Designing a minibinder against bacterial endoribonuclease YbeY

The target, YbeY: MKLNIFKQTKVRVPRRQIESLFNKVIQTESKKGNKGQINLIMTTDSKLRKLNSQFRGIDSVTDVLSFNLDQPEDMDSIFGEIYIAIPTAFRQAKQYDTTLSEELLRLTCHGFLHLFGYDHQTTSQRQKMQSLEEQYLLAAGGQYHA

The starting binder: MIKLKDEEDFDANDGAVVYEDEDNKTYVAEFWVGNKLDSANIDESLVEESDFTAEVELSDGRRFLLKEKDDEFIAKAL

The predicted pose of the binder on its target:
Amino acid sequence: MKLNIFKQTKVRVPRRQIESLFNKVIQTESKKGNKGQINLIMTTDSKLRKLNSQFRGIDSVTDVLSFNLDQPEDMDSIFGEIYIAIPTAFRQAKQYDTTLSEELLRLTCHGFLHLFGYDHQTTSQRQKMQSLEEQYLLAAGGQYHA
Amino acid sequence: MIKLKDEEDFDANDGAVVYEDEDNKTYVAEFWVGNKLDSANIDESLVEESDFTAEVELSDGRRFLLKEKDDEFIAKAL
């Protein structure tokens, strides 16, 4: 599988750490025969609000959205997309007393786990996702703040 | 890389972000001054070029040059 990073905002992105995180997540979570590309898109609050309204029926700003696409036929097909609201991430980083780079890593990790079928609707699911996020973020050289 | 050495009060860990406000058709720079979020509008004509320099004004009236290259920001007090 391959990762592509697209920026629709002017933001410093920790590409090396994101790629390290990607490799660690796919090594564990990707099944034999998984193909395609993951697009990580750094965008605006307005873009995510529109996507959230269009695809979830929720007219509000969110920090990250993930979309699985149907099974890719080859390595050039899109497996999934992750959209990050950069202005929201920038504000959240300060609220969590962390850096924007660390917050981007956290949101990216969260997005990857969603693409591989994890969810956080129940307490058990939330605990599982938080444990995996902590594990992958530490392995990629980041710090985890719940 | 955002470097605010000797010009005061931009938290080096937080930097800045610049994005298009599609509703108002302006570009917004957001930045932290200590623990206070601040912002300034940037003229679209300045941002549409690759690499830009813009004068921005803090809410307290202080002014700085915001320079962008390859999504790295440097601020210099005026």

Nothing here has been measured: every structure and every effect on binding is a prediction.

1. We begin by changing the binder's Val17 to Phe, Val33 to Leu, Glu48 to Leu and Asp71 to Glu. Val17 rests on target Phe90, Asp71 engages target Lys7, Val11 and Arg12, and the others make no lasting contact. The predicted effect on binding is strongly negative, so we keep the starting binder as the working design. No reliable pose emerges. Phenylalanine may be too bulky at 17, but we cannot single it out.

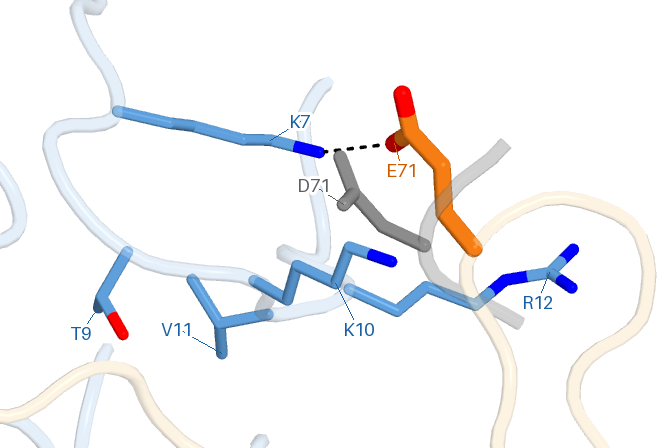
Asp71 to Glu near target Lys7, Lys10, Val11 and Arg12, with the old side chain gray, the new one orange and the target's residues blue. The close-ups each come from a single predicted structure, whose polar contacts are dashed; the discussion ignores those that don't recur across predictions.

2. Next come Asn13 to Gln and Ser50 to Gln. Asn13 lies against target Thr99, while Ser50 has no steady partner. Predicted affinity improves greatly, and this becomes the working design. Gln13 leaves Thr99, Gln50 only grazes target Lys10, and small gains and losses occur elsewhere. The contacts do not explain the improvement.

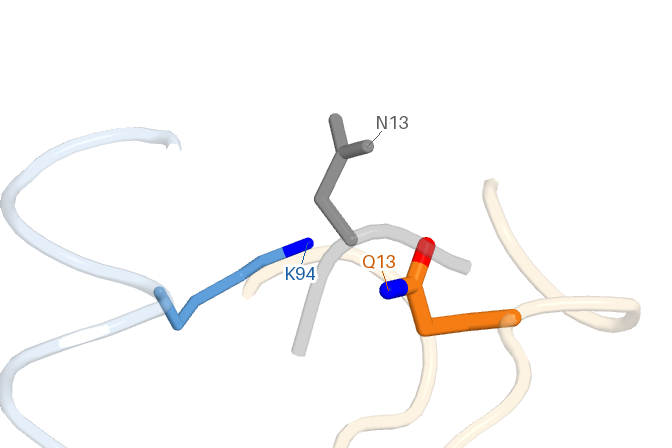
Asn13 to Gln with target Lys94, the old binder overlaid on the new pose.

3. Now we try Asn35 to Ala, Glu68 to Trp, Asp71 to Leu and Phe73 to Asp. Asn35 brushes target Lys94, Glu68 and Asp71 form salt bridges with target Lys10 and Lys7 respectively, and Phe73 leans on Lys10. The variant is predicted to perform far worse than the working design, and we drop it. It has no dependable pose, plausibly because two charge pairs and an aromatic contact go at once.

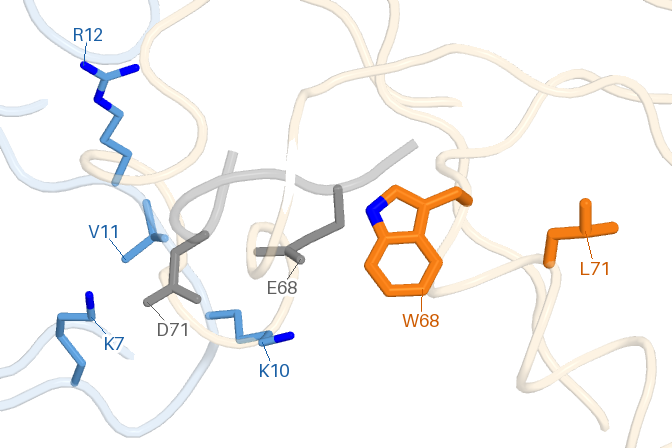
Asp71 to Leu and Glu68 to Trp, overlaid on the earlier pose by target Lys7, Lys10, Val11 and Arg12.

4. Take Glu20 to Ser with Glu49 to Gln. Glu20 skims target Thr44 and Ser46, and Glu49 makes a backbone hydrogen bond to target Lys10. Modelled engagement falls sharply, so neither stays. Ser20 skims target Thr9 and Thr44, and Gln49 loses the hydrogen bond. Removing two acids may weaken attraction to this basic surface.

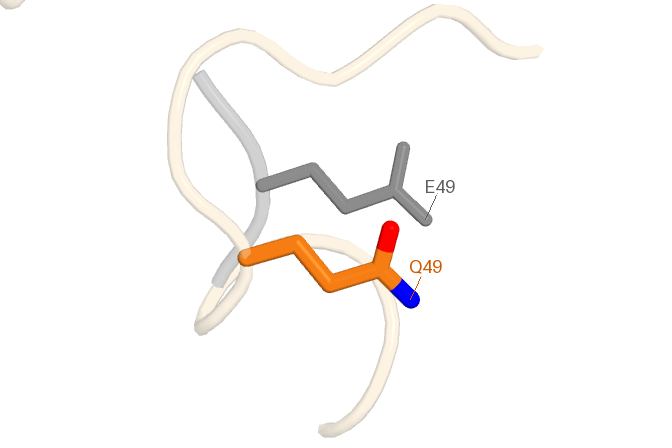
Glu49 to Gln, with no target residue near enough to draw.

5. Here we pair Glu20 to His with Trp32 to Glu. Glu20 is peripheral, whereas Trp32, on the second strand, covers target Phe90, Arg91 and Lys94. Think of this as a large predicted downgrade, which we discard. No convincing pose remains. The likelier cause is losing the tryptophan's broad ring, which glutamate cannot replace.

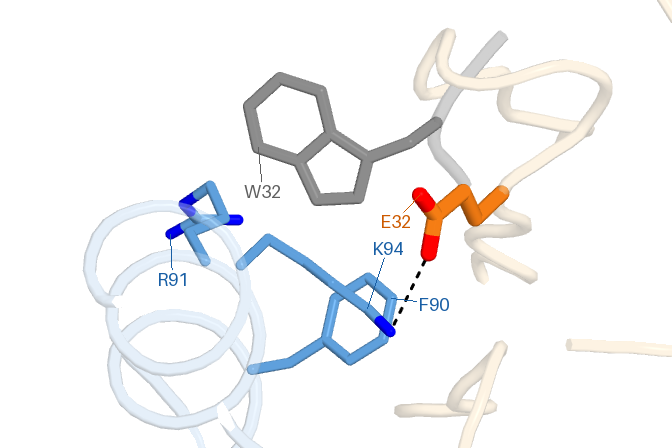
Trp32 to Glu beside target Phe90, Arg91 and Lys94.

6. We change Leu37 to Met and, again, Glu49 to Gln. Leu37 sits against target Arg91, and Glu49 bonds to target Lys10. The predicted effect is about neutral, and the working design stands. Met37 meets Arg91 only lightly, while Gln49 keeps the backbone bond. Glutamine therefore seems tolerable at 49, shifting suspicion in trial 4 toward Ser20 or the combination.

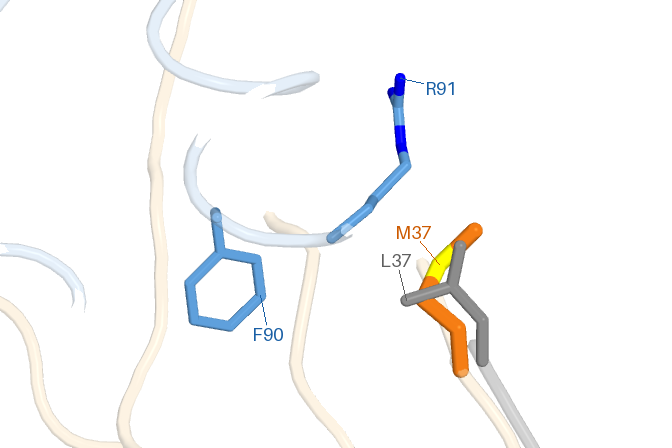
Leu37 to Met beside target Phe90 and Arg91.

7. Now consider Val17 to Ile with Asp71 to Glu. Val17, on the first strand, touches target Pro87 and Phe90. The loop residue Asp71 pairs with target Lys7 and meets Lys10, Val11 and the Arg12 backbone. Predicted affinity improves, and we carry both forward. Each keeps its partners, and binder Glu68 regains packing on Lys10. An extra carbon may give either a snugger fit, and Glu71 alone is unlikely to explain trial 1.

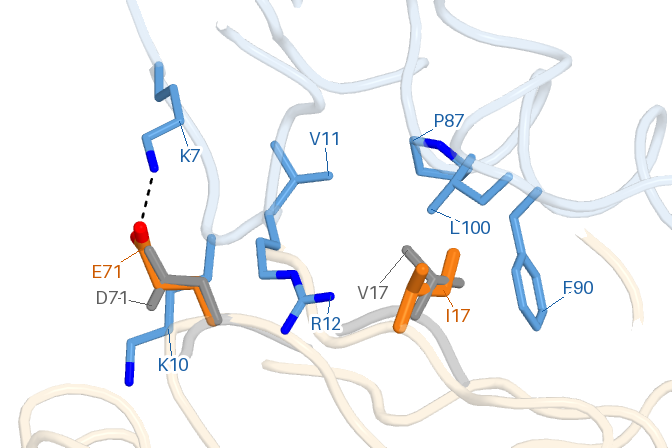
Asp71 to Glu and Val17 to Ile among target Lys7, Lys10, Val11, Arg12, Pro87 and Phe90.

8. We try Gln13 to Lys, Gly15 to Asn, Gln50 to Asp and Glu68 to Tyr. Neither glutamine holds a steady contact, Gly15 grazes target Phe90, and Glu68 pairs with target Lys10. This variant is predicted to perform better and becomes the working design. Asp50 forms salt bridges with target Lys7 and Lys10. Tyr68 lies on Lys10 and Val11, hydrogen bonding to Lys7 and the Val11 backbone. Lys13 reaches target Arg12, Asn15 still grazes Phe90, and binder Asp14 trades target Lys94 for Thr99, Leu100 and Ser101. Perhaps Asp50 takes over the charge pairing while tyrosine adds packing, though the credit cannot be divided.

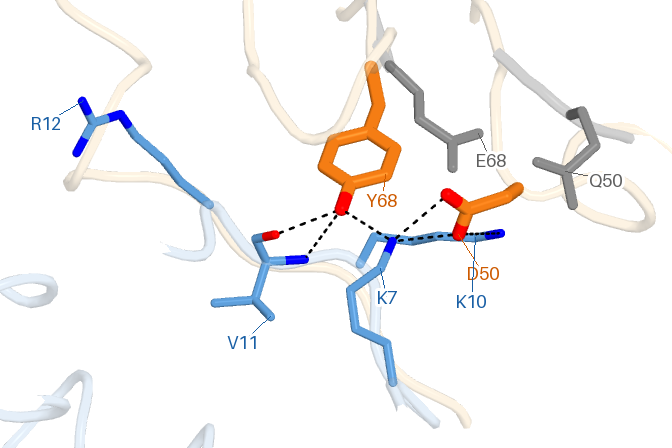
Glu68 to Tyr and Gln50 to Asp by target Lys7, Lys10, Val11 and Arg12, the old binder overlaid on the new pose.

9. Next are Glu20 to Tyr and Glu72 to Asp. Glu20 brushes target Thr44, and Glu72 forms a salt bridge with target Arg12. Modelled engagement is comparable to the working design, which we retain. Tyr20 remains peripheral and Asp72 keeps the bridge. Either acid seems to serve at 72, and position 20 apparently needs no charge here.

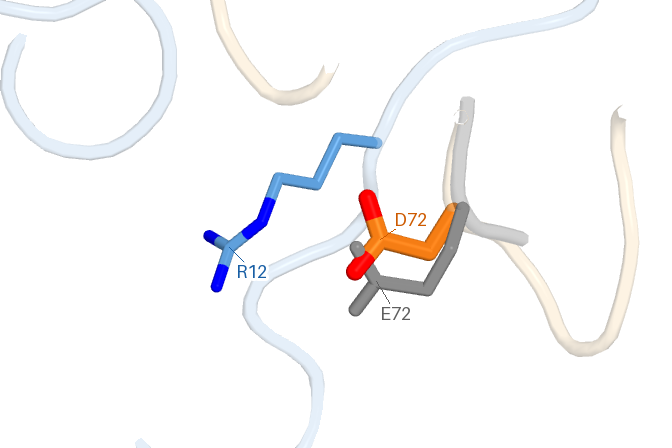
Glu72 to Asp beside target Arg12.

10. We change Leu37 to Asp and Tyr68 to Glu. Leu37 now contacts target Phe90 and Arg91, and Tyr68 engages target Lys7, Lys10 and Val11. Think of these as a major predicted downgrade, and leave them behind. The pose becomes uncertain. Earlier designs accommodated Glu68, so a charge beside Phe90 is suspect, although losing the tyrosine ring may also matter.

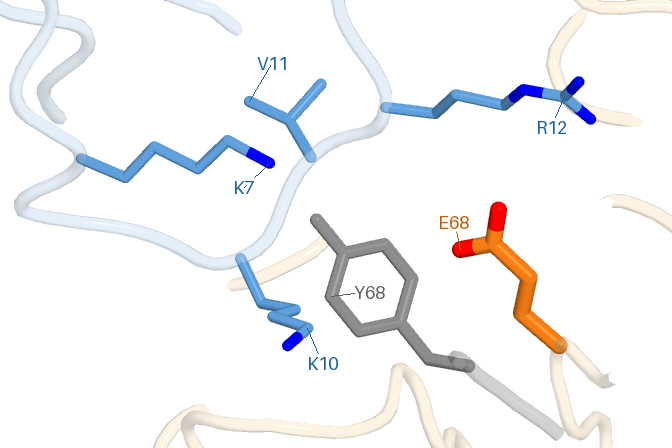
Tyr68 to Glu near target Lys7, Lys10, Val11 and Arg12.

11. Now we make Glu30 to Asp and Asn35 to Ile. Glu30 lies along target Phe90 and pairs with Arg91, while Asn35 skims target Lys94. The predicted effect is strongly negative, so both go. No trustworthy pose appears. Aspartate may be too short to serve both partners, or isoleucine may disturb the binder's loop.

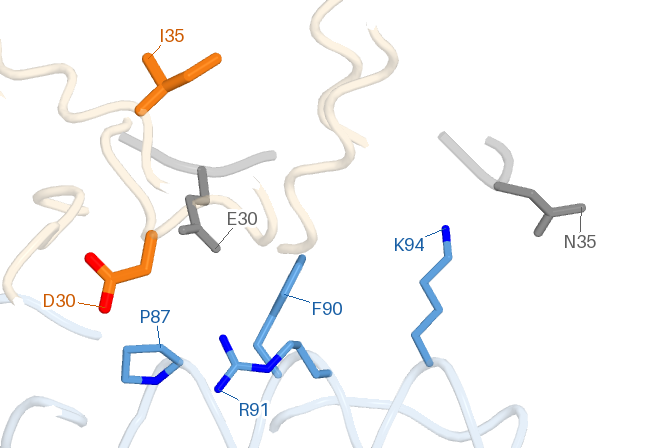
Glu30 to Asp and Asn35 to Ile near target Pro87, Phe90, Arg91 and Lys94.

12. This trial combines Ile17 to Val, Glu30 to Leu, Phe52 to Leu and Glu72 to Tyr. Ile17 nestles among target Val11, Ile86, Pro87 and Phe90, Phe52 touches target Lys10, and the glutamates pair with target Arg91 and Arg12. Predicted affinity drops steeply, and we reject the set. Leu30, Leu52 and Tyr72 still touch the target, but both salt bridges vanish and Val17 misses Pro87. Packing seems a poor substitute for those charges.

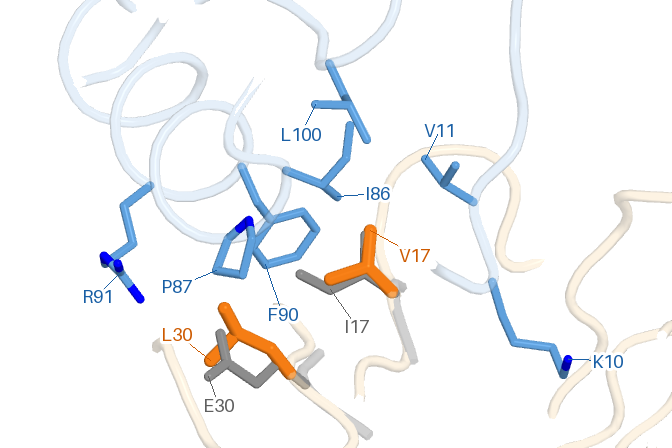
Ile17 to Val and Glu30 to Leu near target Val11, Ile86, Pro87, Phe90 and Arg91.

13. We try Lys13 to Ala, Ile17 to Lys, Asn41 to Phe and Asp50 to Ala. Lys13 touches target Arg12, Ile17 occupies the hydrophobic patch, Asn41 has no regular partner, and Asp50 bridges target Lys7 and Lys10. The variant is predicted to perform far worse and is set aside. It finds no credible pose. Burying a charge at 17 and removing one at 50 are both plausible causes.

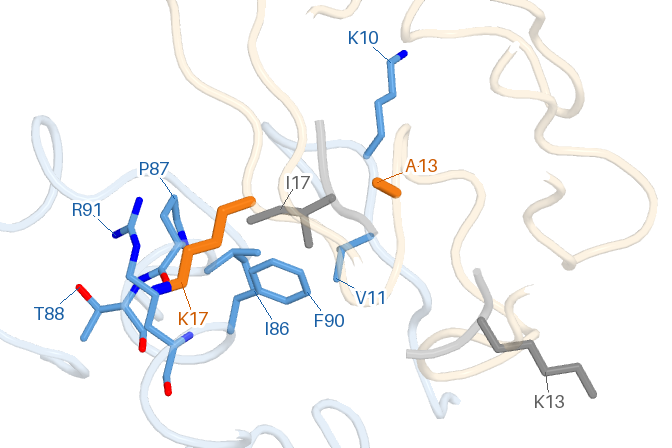
Ile17 to Lys and Lys13 to Ala, overlaid on the earlier pose by target Val11, Ile86, Pro87 and Phe90.

14. Consider Glu30 to Arg with Tyr68 to Asn. Glu30 pairs with target Arg91, and Tyr68 covers target Lys10 and Val11. Modelled engagement is greatly reduced, so we keep neither. The placement is unreliable. Arg30 probably repels Arg91, and asparagine lacks tyrosine's reach.

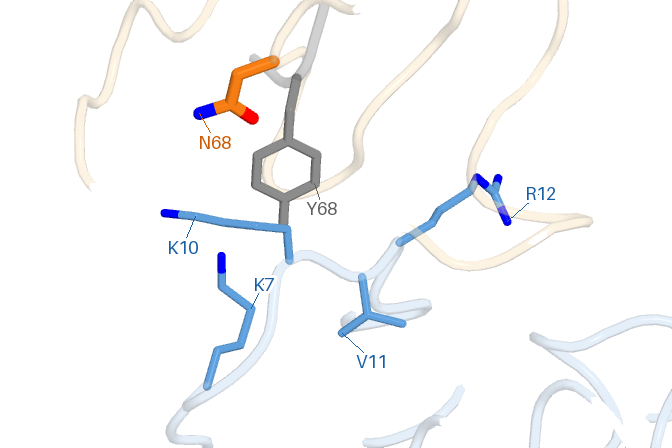
Tyr68 to Asn, overlaid on the earlier pose by target Lys7, Lys10, Val11 and Arg12.

15. We change Glu71 to Gln and Phe73 to Pro. In the working design, Glu71 bridges target Lys7 and Arg15, and Phe73 rests on target Lys10 and Val11. Think of the pair as a large predicted downgrade, also discarded. Gln71 hydrogen bonds to Lys7 but makes no salt bridge, Pro73 merely brushes target Arg12, and binder Asp50 loses Lys7. Lost charge and proline in a strand could each loosen this region.

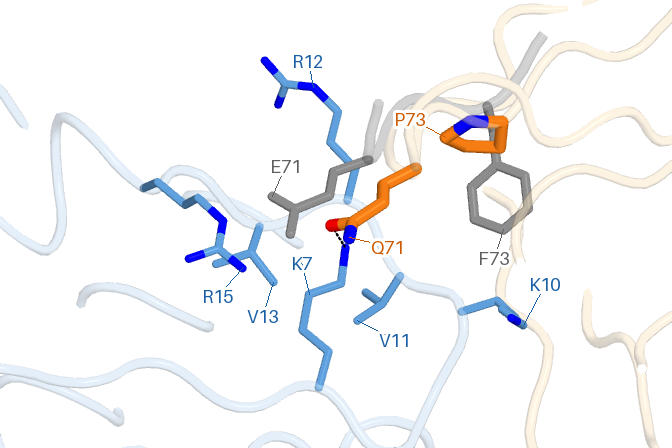
Glu71 to Gln and Phe73 to Pro near target Lys7, Lys10, Val11, Arg12 and Arg15.

16. Here we make Asn15 to Gly, Ile17 to Val, Asp50 to Ala and Glu71 to Asp. Asn15 grazes target Phe90, Ile17 fills the adjoining patch, and the acids pair with target Lys7, Lys10 and Arg15. The predicted effect is strongly negative, and the working design stays. Gly15 still grazes Phe90, but Val17 misses target Pro87, Ala50 loses its partners, and Asp71 keeps only Lys7. The shorter side chains probably give up too much together.

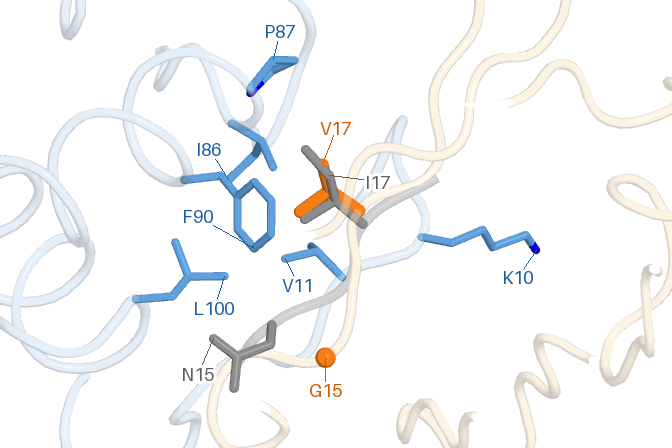
Ile17 to Val and Asn15 to Gly near target Val11, Ile86, Pro87 and Phe90.

The best design comes from trial 8, with a confidently modelled interface and far better predicted binding than the start: MIKLKDEEDFDAKDNAIVYEDEDNKTYVAEFWVGNKLDSANIDESLVEEDDFTAEVELSDGRRFLLKYKDEEFIAKAL

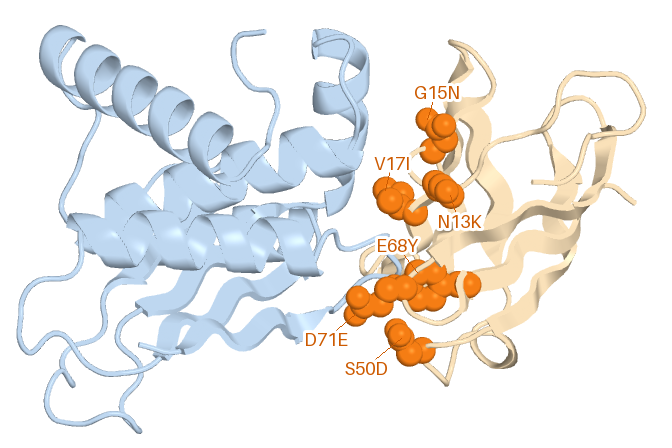
The final complex, target pale blue and binder pale orange, with side chains that differ from the start as orange spheres.

So what does YbeY want? Around its Lys7, Lys10, Arg12 and Arg15, the predictions favor acids on the binder: Asp50, Glu71 and either acid at 72. Binder Phe52, Tyr68 and Phe73 add aromatic packing on target Lys10, whose backbone bonds to that of binder Val18.

Around target Pro87, Phe90, Arg91 and Lys94, they favor Ile17, Tyr19, Trp32 and Leu37 for packing, with Glu30 supplying the charge opposite Arg91. They disfavor charges at 17, 32 or 37, shortening or reversing the charge at 30, and stripping away acids or rings that face the basic patch. Because these changes all come in groups, the overall pattern is firmer than the verdict on any one residue.